The binder covers a largely helical surface of a carboxymuconolactone decarboxylase-like domain-containing protein. Tyrosines, methionines and a tryptophan offer nonpolar contact there, while lysines, an arginine and several acidic residues offer charge and hydrogen bonds.

The target sequence is: MSARLDYAAVAPGAIKAQYGVHVYLEGCGLSMTLQELIFLRVSQINGCAYCLDMHAKALRKDGEGQQRLDAVAGWREAHGLFSARERAALAWAEALTLVADTRQVADSIYDEVKAQFSDRELVDLTLAICSINSWNRLAVGFARGPEPDEQSRKAAA

The starting design, a helical minibinder of 82 residues, is: GKKELIRWSMYVLHFLFYFGYEDYARELDKIENEVEDGNDSDKADARRFLKFAERFVKENKDEDVNKDARKYVKKYEDYLKQ

All structures and binding effects here are computed, not measured, and may be mistaken. Each variant is built on the best design so far, initially the starting design.

The first replacement is Tyr18 to Phe, in the binder's first helix, where the tyrosine lies against target Tyr19, His22, Met54 and Trp135. Once it is introduced, predicted binding is neither tighter nor weaker, and tyrosine stays. Phenylalanine keeps the same partners, suggesting that the hydroxyl adds little.

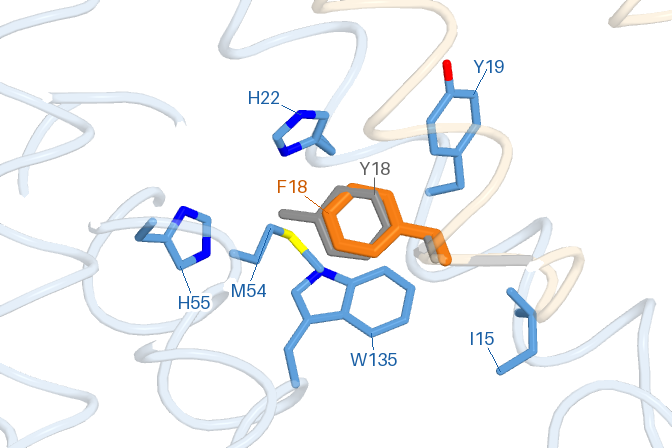
Tyr18 to Phe, with the old side chain gray, the new one orange, and target residues including Tyr19, His22, Met54 and Trp135 blue. In every panel, a dashed line is a polar contact in that particular model; the discussion ignores those that don't recur across predictions.

Binder Phe17 touches target Tyr50 and Met54, and its backbone hydrogen-bonds to Tyr50. If Phe17 to Ile is tested, it should come out level with the best design so far, so it is not kept. Isoleucine touches both residues, while the backbone bonds to target Arg144 instead. An aromatic ring seems dispensable here.

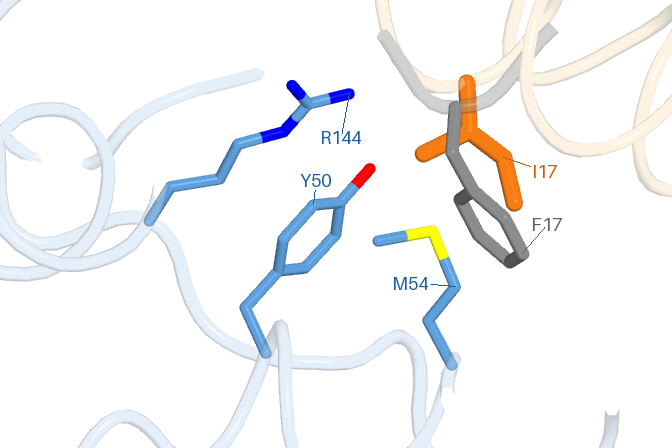
Phe17 to Ile, with target Tyr50, Met54 and Arg144.

The binder's second helix is changed by Asn33 to Asp, replacing an amide hydrogen-bonded to target Lys61. No net effect on binding is predicted, and asparagine remains. Binder Asp33 and Asp29 both gain salt bridges to Lys61 while binder Glu36 loses its own, so the lysine may merely be exchanging partners.

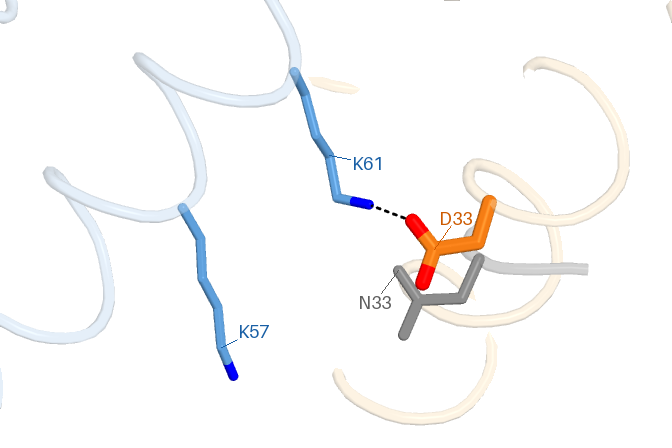
Asn33 to Asp, with target Lys57 and Lys61.

Glu36 to Asp shortens a binder side chain that rests on target Lys61 and pairs with its charge. In predicted binding this variant matches the best design so far, and it is set aside. Asp36 makes no lasting target contact, but binder Asp29 shifts its salt bridge from target Lys57 to Lys61, perhaps compensating.

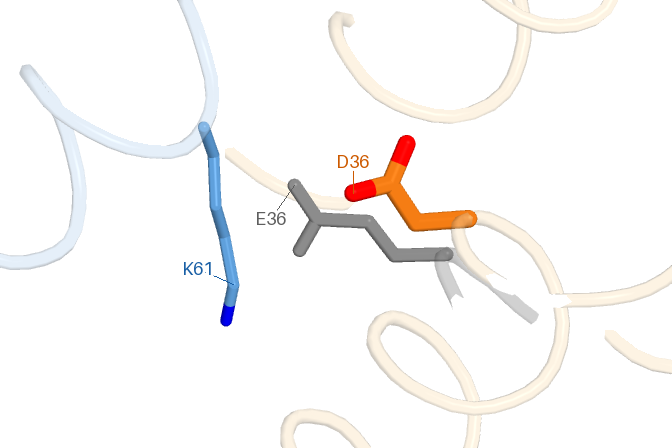
Glu36 to Asp, with target Lys61.

Binder Glu22, also in the second helix, forms a salt bridge with target Arg144 but sits near the like charge of target Glu147. With Glu22 to Asn introduced, expected affinity is about the same, and glutamate stays. Asparagine hydrogen-bonds to Arg144; losing the charge plausibly removes attraction and repulsion together.

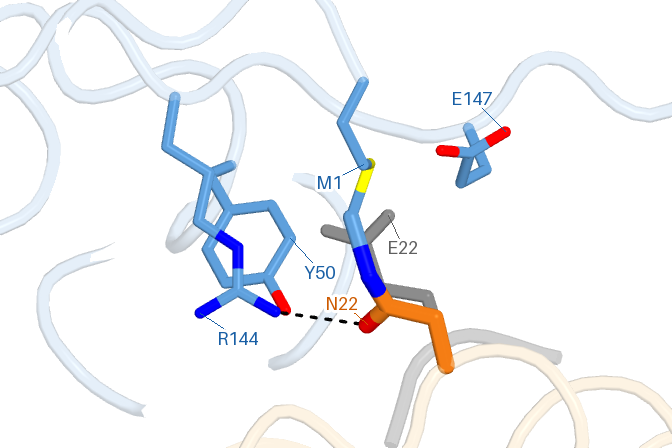
Glu22 to Asn, with target Arg144 and Glu147.

Phe15 to Leu alters a first-helix residue that leans on target Tyr19. If tested, this variant should come out ahead of the best design so far, and it is carried forward. Leucine keeps the contact, and binder Asp68 now reaches Tyr19 too. The smaller side chain may let the binder settle more closely around that ring.

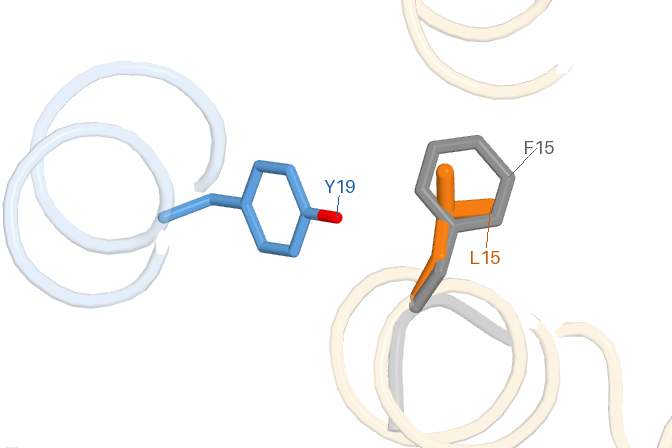
Phe15 to Leu, with target Tyr19.

The binder is next changed by Tyr11 to Lys together with Tyr18 to Phe. Tyr11 contacts target Glu26 and Met32, and Tyr18 contacts target Tyr19, His22 and Trp135. No net change in computed binding follows, and both tyrosines stay. Lys11 only grazes Glu26, whereas Phe18 keeps its partners and adds target Met54. Binder His14 loses its contact with target His22 and its hydrogen bond to target Glu36, and binder Tyr72 loses its bond to Glu26. The contacts do not explain why these losses cost so little.

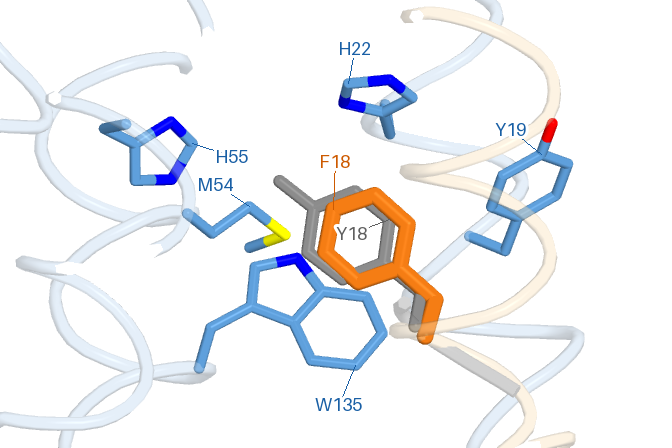
Tyr18 to Phe in the paired variant, with target Tyr19, His22, Met54 and Trp135.

Met10 to Arg places a charge in the first helix, where methionine lies against target Ala58 and Lys61. The variant is predicted to underperform the best design so far and is dropped. Arginine retains only Ala58, and binder His14 again parts from target His22 and Glu36. A long cation probably fits poorly beside a methyl group and a positively charged lysine.

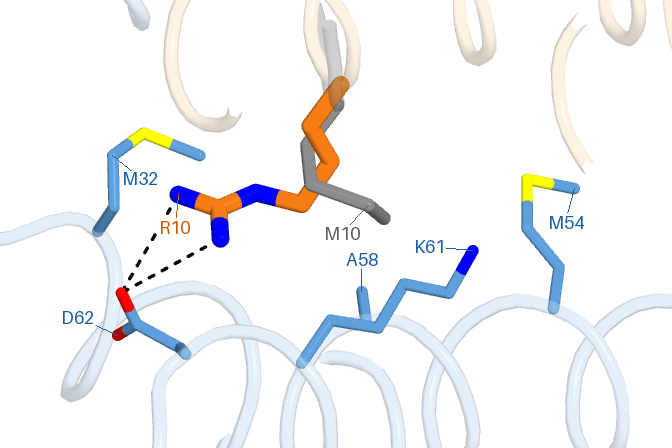
Met10 to Arg, with target Met32, Ala58, Lys61 and Asp62.

Phe17 to Asn puts a small amide where the binder's ring meets target Tyr50 and Met54. Once it is introduced, the binder is predicted to hold more tightly, and the replacement is kept. Asparagine preserves both contacts, hydrogen-bonds to Tyr50, and bonds through its backbone to target Arg144. Since isoleucine makes that backbone bond without benefit, the amide's bond to Tyr50 is the likelier cause.

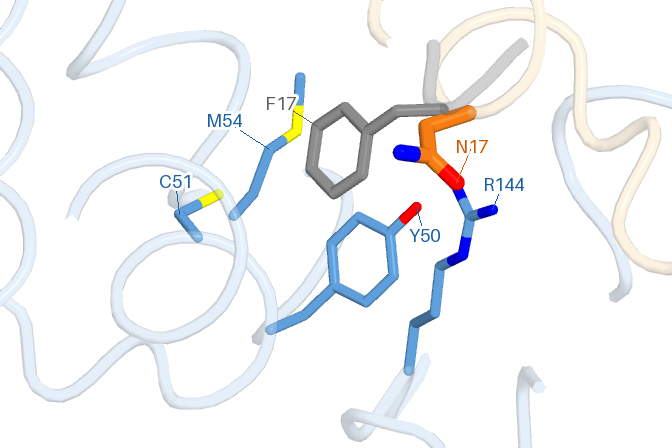
Phe17 to Asn, with target Tyr50, Met54 and Arg144.

Met10 to Ile brings a branched hydrocarbon to the binder position facing target Ala58 and Lys61. If tested, it should finish ahead of the best design so far, so it is retained. Isoleucine holds both partners and adds target Met32 and Asp62, and binder Arg7 also comes against that aspartate. Taken with the arginine result, this suggests a site suited to compact nonpolar bulk.

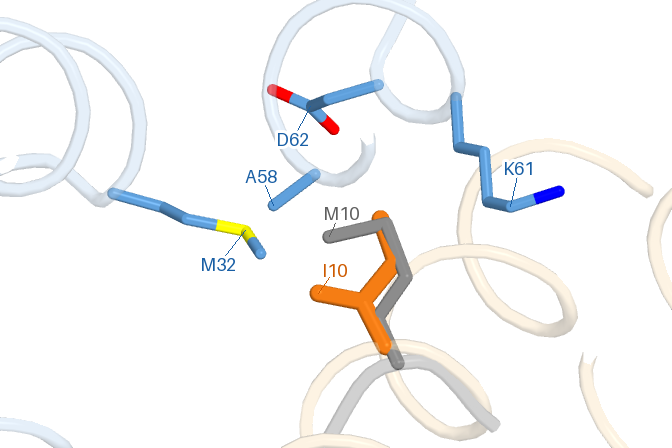
Met10 to Ile, with target Met32, Ala58, Lys61 and Asp62.

The binder's fourth helix is changed by Asp64 to Glu, at a residue that touches target Lys16 and forms a salt bridge with it. No net effect on binding is expected, and aspartate stays. Glutamate makes the same interactions, the flexible lysine presumably accommodating either length.

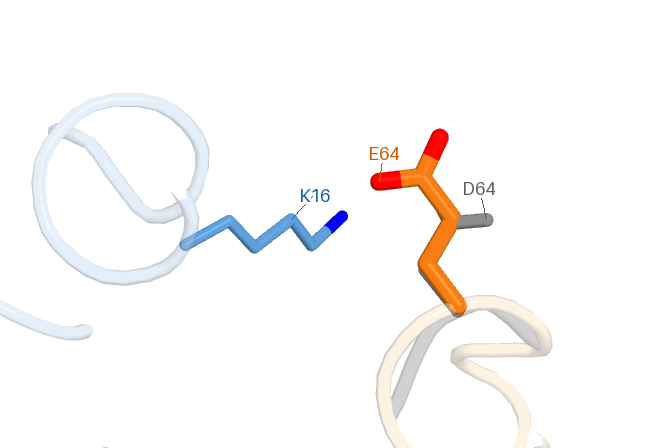
Asp64 to Glu, with target Lys16.

One turn along, Asp68 to His replaces a binder carboxylate lying against target Tyr19. This variant outperforms the best design so far in modelled binding and takes its place. Histidine has the same partner, so the contacts alone give no explanation, though a largely neutral ring may suit the tyrosine better than an acid does.

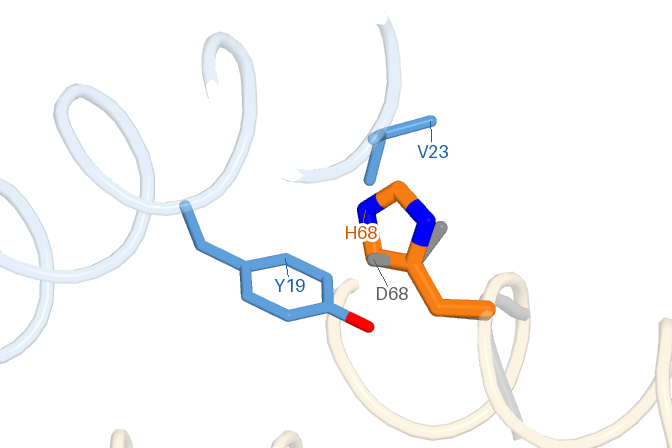
Asp68 to His, with target Tyr19 and Val23.

Glu32 to Gln and Glu36 to Leu come together in the binder's second helix. Glu32 rests on target Lys61 in a salt bridge, while Glu36 by now only brushes that lysine. Once both are introduced, predicted binding tightens, and both are kept. Gln32 stays against Lys61 with a hydrogen bond, and Leu36 settles against it too. The pair may serve both the lysine's amino group and its hydrocarbon stem, but neither replacement can be credited alone.

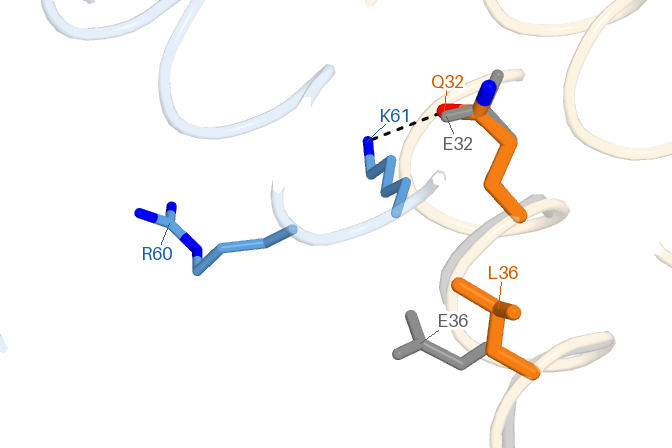
Glu32 to Gln and Glu36 to Leu, with target Arg60 and Lys61.

Tyr18 to Phe returns in this altered binder, where the tyrosine meets target Tyr19, His22, Met54 and Trp135. If tested, it should draw level with the best design so far, which keeps its tyrosine. The partners are unchanged, again implying that the ring supplies the useful contact.

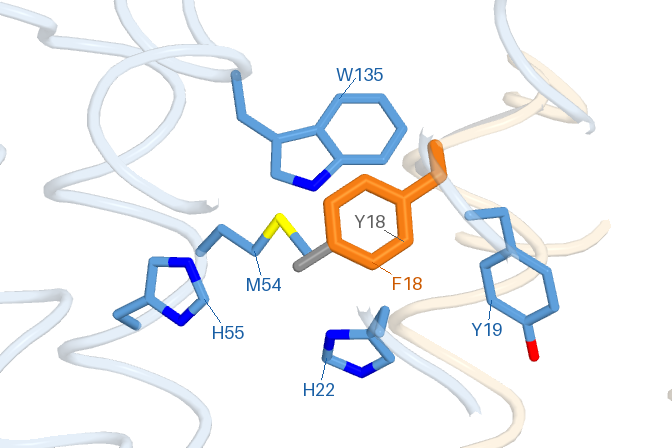
Tyr18 to Phe, with target Tyr19, His22, Met54 and Trp135.

A binder loop is changed by Gly20 to Trp, where glycine scarcely reaches target Ala8 and Arg144. What follows for predicted binding is no net effect, and glycine remains. Tryptophan spreads across target Ala3, Asp6, Tyr7, Ala8 and Arg144. The wider contact may be offset by the cost of fitting a large residue into the loop.

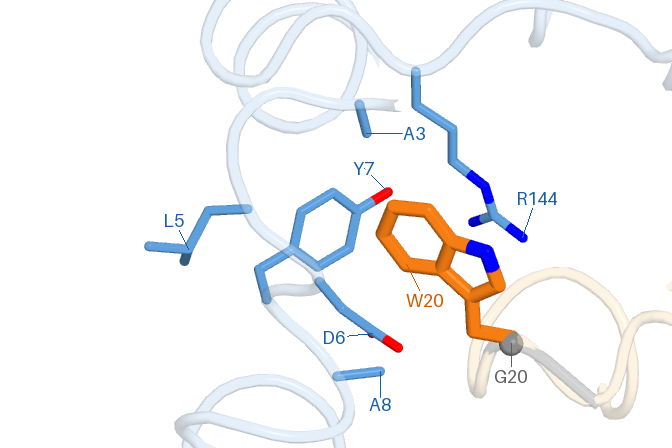
Gly20 to Trp, with target Ala3, Asp6, Tyr7, Ala8 and Arg144.

Leu13 to Phe enlarges a first-helix residue in marginal contact with target Lys61. The variant is computed to match the best design so far and is not adopted. Phenylalanine reaches target Met54 and Lys57, and binder Glu22 gains a hydrogen bond to the backbone of target Met1. Why these additions bring no advantage is unclear.

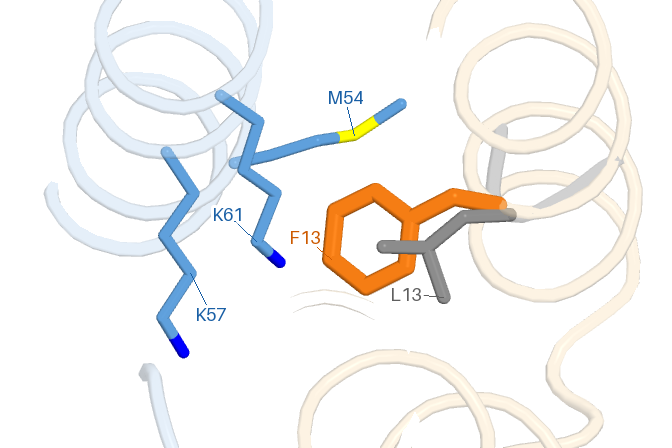
Leu13 to Phe, with target Met54, Lys57 and Lys61.

The best design overall combines Met10 to Ile, Phe15 to Leu, Phe17 to Asn, Glu32 to Gln, Glu36 to Leu and Asp68 to His. It is predicted to bind far better than the starting design, and its interface is modelled with confidence.

Its sequence is: GKKELIRWSIYVLHLLNYFGYEDYARELDKIQNEVLDGNDSDKADARRFLKFAERFVKENKDEDVNKHARKYVKKYEDYLKQ

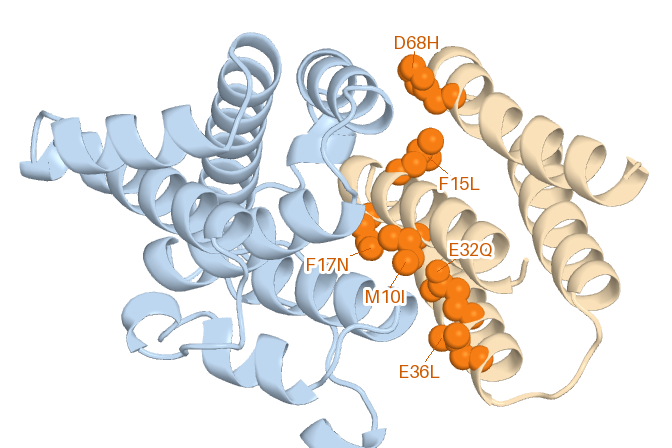
The final complex, with the target pale blue, the binder pale orange, and side chains that differ from the start as orange spheres.

Against this target, the predictions favor an interface carried by the binder's first helix. They prefer a compact nonpolar side chain at position 10, among target Met32, Ala58 and Lys61; leucine over phenylalanine at 15, against target Tyr19; and a small hydrogen-bonding amide at 17, beside target Tyr50. Either tyrosine or phenylalanine serves at 18. Binder Tyr11, His14 and Phe19 also line this face, although no variant isolates their contributions.

On the supporting helices, the predictions favor glutamine at 32 together with leucine at 36 around target Lys61, and histidine over aspartate at 68, while either acid at 64 pairs with target Lys16. They argue against arginine at position 10, and offer no reward for merely rearranging salt bridges around Lys61 or adding aromatic bulk at positions 13 and 20.